Interviewer: The target is Mini-ribonuclease 3 from a Clostridiales bacterium: MKEYSPLELAFLGDAIHTLFVREYVLENFNKPMNEIHRICSHYCSATHQSEVLANLTLTDDEAEIVRRARNAKAKHTAKNAEVKDYKFATAFEALIAYLSLNGKEERLQEVLHLSVK

The starting design is an 84-residue minibinder: DDDDDDDDEELAALAARFRALIDDVFDALAQGKSFDDIEKFLEAFEAAMRKNSKTEKARRFARLFVAALFRQLRRIRARRARRG

Structure prediction before any mutation:
């Protein structure tokens, strides 16, 4: 049985979310590339990911993944606000990876599209 | 010195390499490069990570990462084909 830590899941989810956002912005914004990168940075920011997660209604399975990711050990302290956003962003990315690895395609697309609103 | 540093540095190094890959894939998509070329590039990346990674966990993770990108690319390819 293969099990990934919350940080490993977040690492994978970062990649999935980033590619989704970049393709979404490229398709929906007719802008020069420097503006495309700027918009992408906003949607992928820890603050934005944290806000998206805070507004989601989670199933029991999703809530467990989010709880584990928020509680993952972080020994390097950042500023308090930054630490909270990083923990929530980590949990959002872990959720993305969880949905992808478990074939929850409709839910995954729902969450991804909410992240660009 | 810190246990977090060892795990975080390994994960950070992997994340940096994967972030660079995402940048390259996105640039290739924006330039209109063929999906076949992008997929070959992803295969080469996974092979390089397999060769350079010291642990089986890292090799498996690289394989999952590349598989996720392949799946996303297939969605982009299908969407663009319907537009053409």
């Amino acid at each position: 049985m293969k099990e990934y830590s919350p940080l490993e899941l977040a690492f994978l989810g970062d990649a999935i979310h980033t590619l989704f956002v970049r393709e979404y912005v490229l398709e929906n914004f007719n802008k020069p590339m420097n503006e495309i990168h700027r918009i992408c940075s906003h949607y992928c920011s820890a603050t934005h990911q944290s806000e998206v997660l805070a507004n989601l209604t989670l199933t029991d399975d999703e809530a467990e993944i989010v709880r584990r990711a928020r509680n993952a050990k972080a020994k390097h302290t950042a500023k308090n606000a930054e630490v909270k956003d990083y923990k929530f962003a980590t949990a959002f990315e872990a959720l993305i990876a969880y949905l992808s690895l478990n074939g929850k395609e409709e839910r995954l697309q729902e969450v991804l599209h909410l992240s660009v609103k | 010195d810190d246990d977090d540093d060892d795990d975080d540095e390994e994960l950070a190094a992997l994340a940096a390499r994967f972030r660079a890959l995402i940048d390259d894939v996105f640039d290739a998509l924006a330039q209109g490069k063929s999906f076949d070329d992008i997929e070959k590039f992803l295969e080469a990346f996974e092979a390089a990570m397999r060769k350079n990674s010291k642990t089986e966990k890292a090799r498996r993770f690289a394989r999952l990462f590349v598989a996720a990108l392949f799946r996303q690319l297939r969605r982009i390819r299908a969407r663009r084909a319907r537009r053409g």

How does it sit?

Designer: All structures and binding effects here are computed predictions, not measurements. The binder lays helices 1 and 3 against a mostly helical surface, covering the target's hydrophobic Phe11, Leu12, Ala15 and Leu19. Around them, salt bridges reach target residues including Glu8, Asp14, Arg22 and Glu23. Each round makes swaps in the best binder so far, the template.

Interviewer: Would dropping Asp4 to Glu with Glu43 to Arg mean missing a better binder?

Designer: No, predicted binding is about the same. Binder position 4 grazes target Lys73 instead of Lys75, and position 43 has no lasting contact either way.

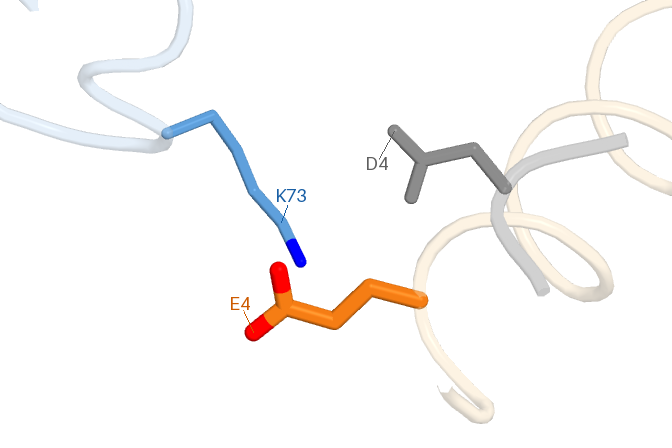
Asp4 to Glu near target Lys73, with the old binder overlaid on the new pose; old side chains are gray, new ones orange and target residues blue. In every panel, a dashed line is a polar contact in that particular model; the discussion ignores those that don't recur across predictions.

Interviewer: Does Phe61 to Met with Arg83 to Gln leave binding intact?

Designer: Yes, essentially untouched in the prediction. Of the ring's contacts with target Tyr4, Glu8, Phe11 and Leu12, methionine keeps only Glu8, and glutamine gives up a salt bridge to target Glu27. The contacts don't explain this tolerance.

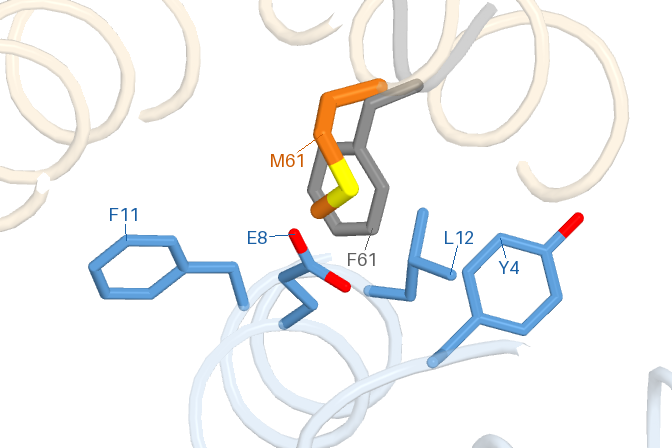
Phe61 to Met beside target Tyr4, Glu8, Phe11 and Leu12.

Interviewer: Is binding better or worse with Ala12 to Arg?

Designer: Neither; modelled binding looks about equal. In this pose, neither side chain settles against the target.

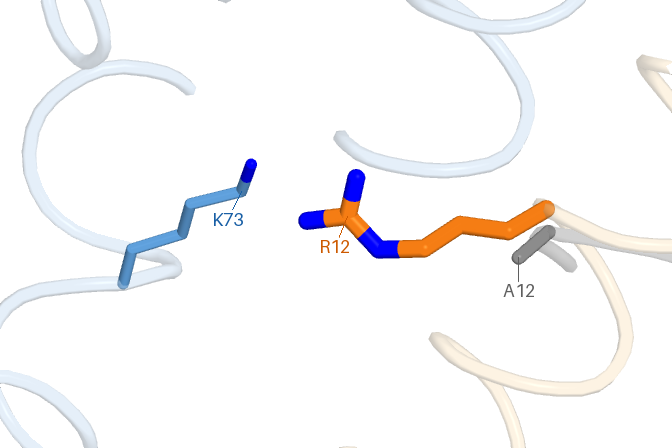
Ala12 to Arg, shown with target Lys73.

Interviewer: What is the net effect of Arg79 to Leu?

Designer: A predicted loss in binding. The arginine pairs with target Glu23, and the variant has no reliable pose. Leucine cannot form that salt bridge, which probably explains the decline.

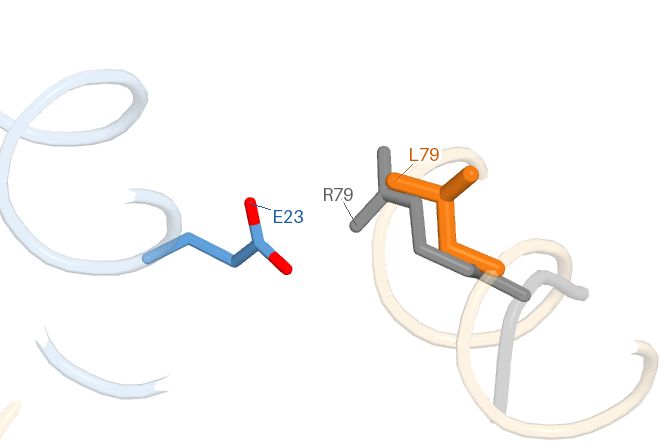
Arg79 to Leu, shown with target Glu23.

Interviewer: Would I miss a better binder by skipping Lys57 to Arg with Ile76 to Val?

Designer: No, it is expected to bind about the same. Both swaps conserve the chemistry: arginine still pairs with target Glu8, and valine still rests against target Glu23.

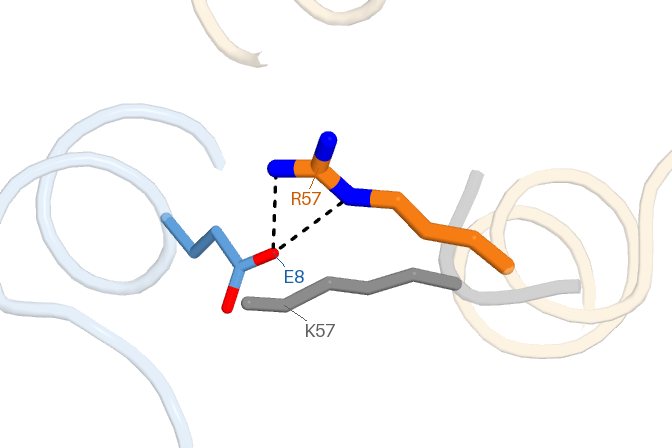
Lys57 to Arg beside target Glu8.

Interviewer: Does binding hold with Asp3 to Glu?

Designer: Yes, computed binding hardly moves. This position only loses a glancing touch with target Lys75. The starting design remains the template.

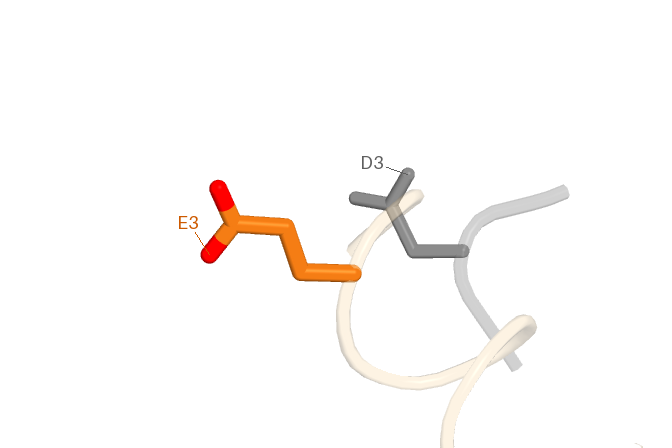
Asp3 to Glu, with the old binder overlaid on the new pose and no target residue near enough to draw.

Interviewer: Tell me whether Asp8 to Leu with Phe65 to Leu binds better or worse.

Designer: Better, by prediction, and this becomes the template. Binder Asp8 has no stable contact, whereas leucine there meets target Leu7, Glu8 and Phe11, plausibly extending the hydrophobic interface. Position 65 keeps target Leu12 and Ala15. The pose also shifts, bringing binder Ala12 onto target Phe11, and binder Phe18 and Ile22 onto target Leu19. Neither swap can be credited alone.

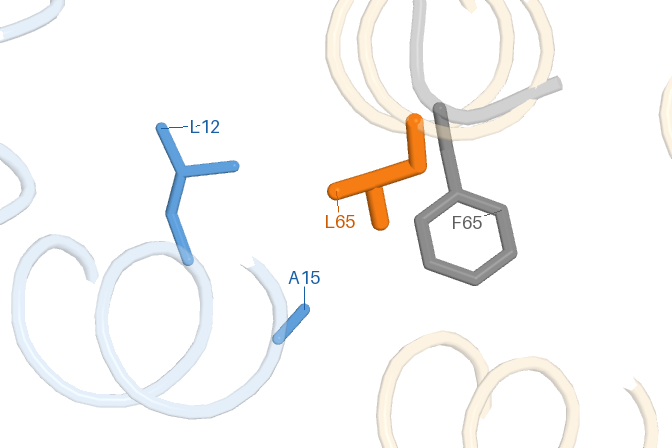
Phe65 to Leu beside target Leu12 and Ala15, with the old binder overlaid on the new pose.

Interviewer: What does Ala68 to Lys do to binding overall?

Designer: It brings a large predicted gain and is carried forward. Alanine only brushes target Leu19, while lysine lies against target Ile16 and hydrogen-bonds to Ser100. It likely suits this spot because its long carbon chain covers a hydrophobic surface while its amine reaches a polar partner.

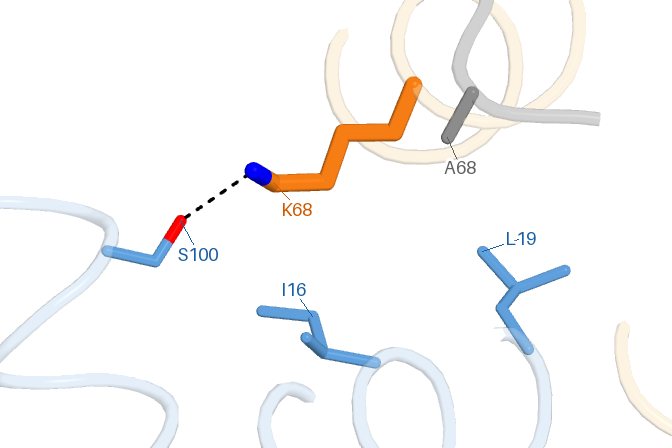
Ala68 to Lys among target Ile16, Leu19 and Ser100.

Interviewer: If I drop Phe26 to Ala with Leu65 to Lys, do I miss a better binder?

Designer: No, drop it; predicted binding falls sharply, and the pose is uncertain. In the template, Phe26 covers target Arg22, Glu23 and Leu26, and Leu65 sits against target Leu12 and Ala15. Removing the ring, burying a charge, or both could be responsible.

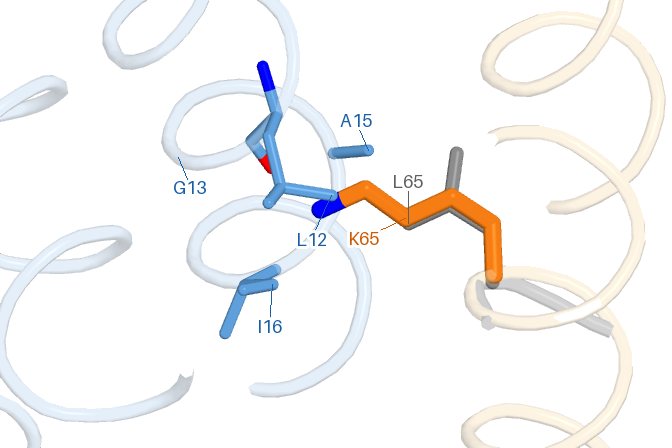
Leu65 to Lys, overlaid on the template's pose, with target Leu12, Gly13, Ala15 and Ile16.

Interviewer: Does Phe26 to Tyr with Arg60 to Gln preserve binding?

Designer: Yes, the prediction is essentially unchanged. Tyrosine keeps a ring against target Arg22 and Leu26, which may be enough despite losing Glu23. Binder position 60 only skims target Tyr4 before, and Glu3 and Tyr4 after.

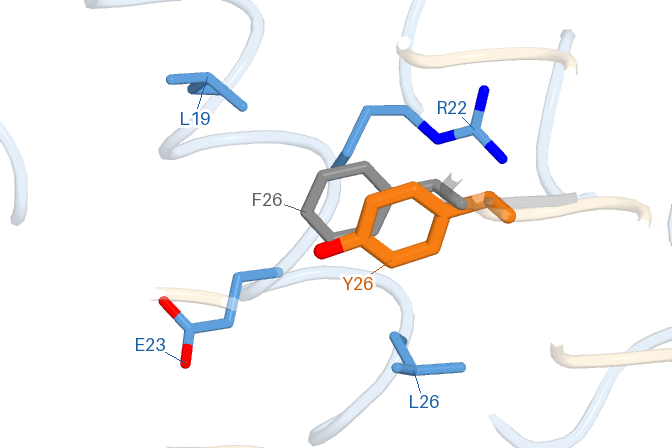
Phe26 to Tyr beside target Leu19, Arg22, Glu23 and Leu26.

Interviewer: Is Phe61 to Trp with Leu65 to Phe better or worse than the template?

Designer: Far worse in predicted binding. Tryptophan keeps target Tyr4, Glu8 and Leu12, adding Phe11 and a hydrogen bond to Tyr4. Position 65 trades target Leu12 for Leu19. Meanwhile, binder helix 1 loses contacts with target Thr18, Leu19 and Leu26, so the combined bulk may disturb that helix's fit.

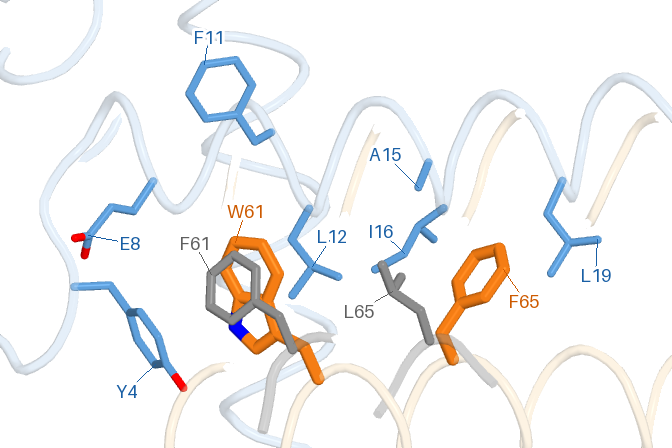
Phe61 to Trp and Leu65 to Phe, with target residues including Tyr4, Phe11, Leu12 and Leu19.

Interviewer: What is the net effect of Phe26 to Leu?

Designer: A net loss in modelled binding. Leucine keeps target Arg22 but no longer reaches Glu23 or Leu26. Since tyrosine is tolerated here, this surface seems to favor a broad aromatic ring.

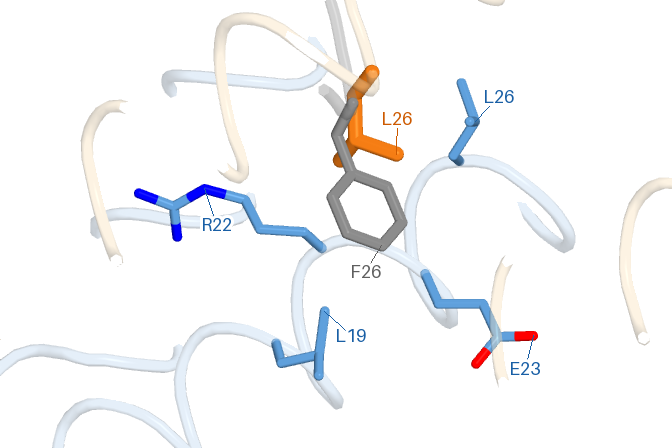
Phe26 to Leu, with target Leu19, Arg22, Glu23 and Leu26.

Interviewer: Would leaving out Ala15 to Glu with Leu69 to Ile cost me a better binder?

Designer: No, expected binding is similar. Glutamate keeps the contact with target Phe11, and isoleucine the one with target Leu19. The new acid sits near target Asp14, but binder Leu11 and Leu14 now reach target Phe11, perhaps offsetting any repulsion.

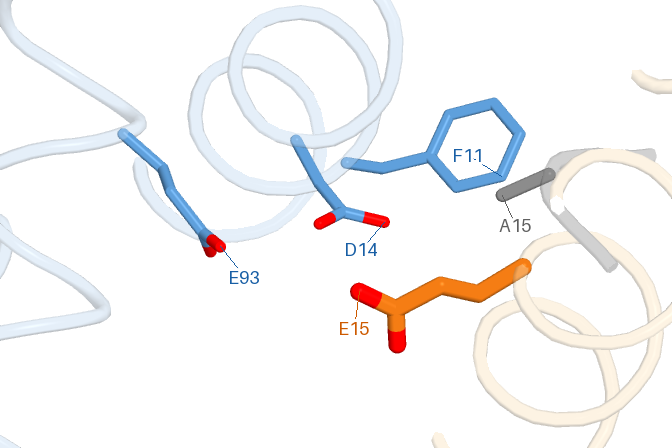
Ala15 to Glu, with target Phe11, Asp14 and Glu93.

Interviewer: Does Ile76 to Ala leave binding intact?

Designer: Yes, it is predicted to stay about level. Alanine loses the contact with target Glu23, suggesting that this packing contributes little.

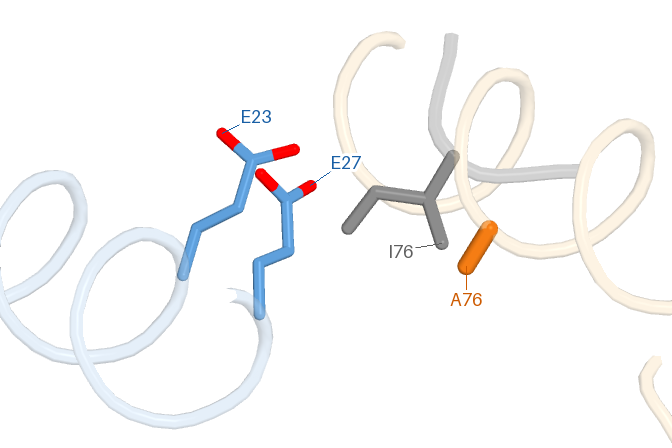
Ile76 to Ala, with target Glu23 and Glu27.

Interviewer: Does Gln31 to Gly with Leu64 to Val bind better or worse?

Designer: Worse, as modelled. Position 31 has no lasting target contact either way, and position 64 only grazes the area around target Leu12 and Leu101. The contacts don't explain the loss, though both new residues favor helices less than those they replace.

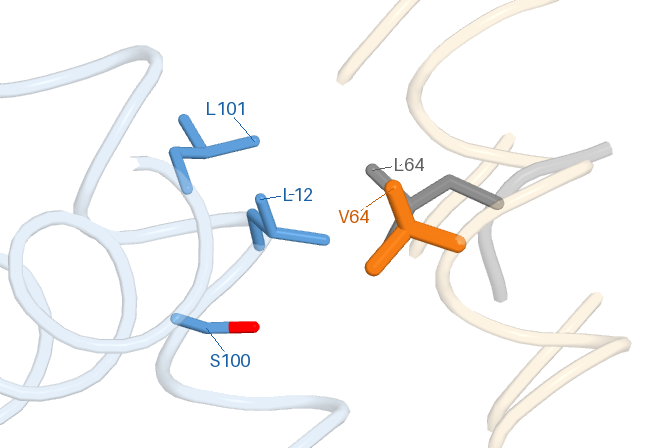
Leu64 to Val near target Leu12, Ser100 and Leu101.

Interviewer: Where does Ile22 to Trp leave binding, on balance?

Designer: At a large predicted loss. Isoleucine fits against target Thr18, Leu19 and Arg22. Tryptophan loses Thr18, and binder Ala15 and Arg19 lose their packing with target Phe11 and Thr18. Despite new contacts elsewhere, the ring is probably too big for this site.

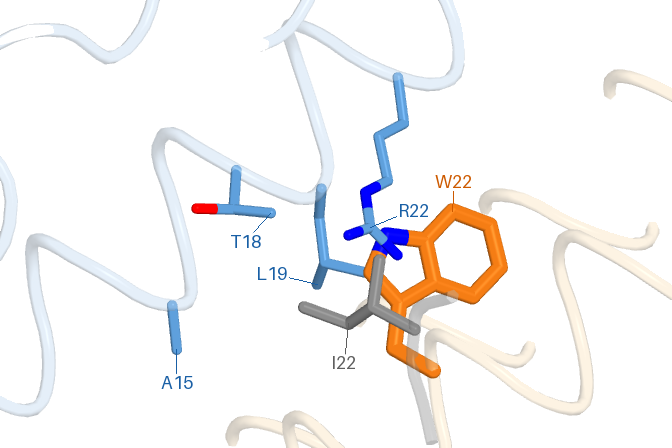
Ile22 to Trp among target Ala15, Thr18, Leu19 and Arg22.

Interviewer: Would dropping Ala12 to Arg with Phe61 to Met mean missing a better binder?

Designer: Yes, keep it; predicted binding improves, making this the template. Arginine, like alanine, meets target Phe11, but can offer the ring more surface and a positive charge. Methionine keeps target Tyr4 and Leu12 while releasing Glu8, and binder Leu11 gains target Tyr4. Both swaps appear in neutral rounds on the starting design, so the shifted pose may matter, but their shares can't be separated.

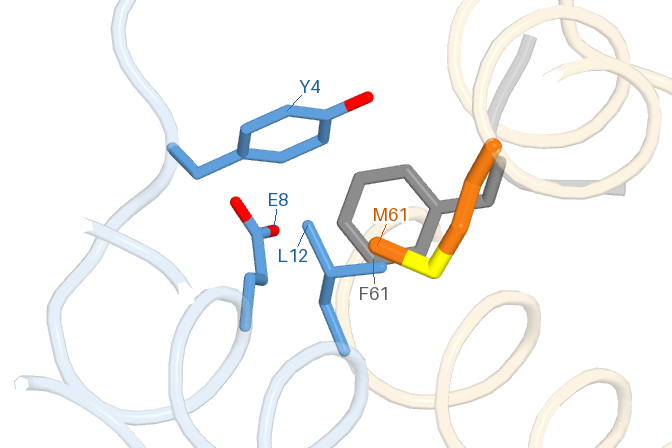
Phe61 to Met beside target Tyr4, Glu8 and Leu12.

Interviewer: Does binding hold with Arg19 to Lys?

Designer: Yes, computed binding is about the same, and the template stays. Lysine preserves both the salt bridge to target Asp14 and the contact with Thr18.

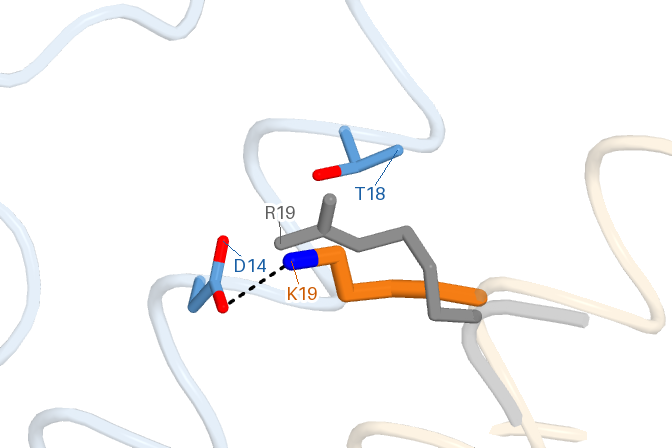
Arg19 to Lys beside target Asp14 and Thr18.

Interviewer: Which design comes out best overall?

Designer: The one carrying Asp8 to Leu, Ala12 to Arg, Phe61 to Met, Phe65 to Leu and Ala68 to Lys. It has a confidently modelled interface and is predicted to bind far better than the start.

Its sequence is: DDDDDDDLEELRALAARFRALIDDVFDALAQGKSFDDIEKFLEAFEAAMRKNSKTEKARRMARLLVAKLFRQLRRIRARRARRG

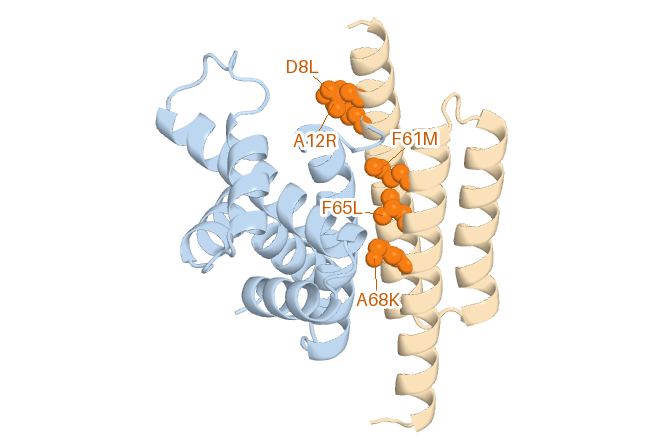
The final complex, with the target pale blue, the binder pale orange and side chains that differ from the start as orange spheres.

Interviewer: What does this target want from a binder?

Designer: The predictions favor covering the target's hydrophobic strip from Leu7 to Leu19 without crowding it. On the binder, that means medium-sized nonpolar side chains like Leu8, Ile22, Met61 and Leu65, an aromatic ring at 26, and Arg12 against target Phe11. The clearest single gain is binder Lys68, reaching target Ile16 and Ser100. Around that core, they favor keeping positive charges at binder positions 19, 57 and 79, opposite target Asp14, Glu8 and Glu23, though only at 79 is removing the charge tested.

They argue against tryptophan at binder position 22 and leucine at 26 or 79. On the less direct evidence of paired swaps, they also discourage enlarging 61 and 65 together, putting a charge at 65, and using poor helix formers at 31 and 64.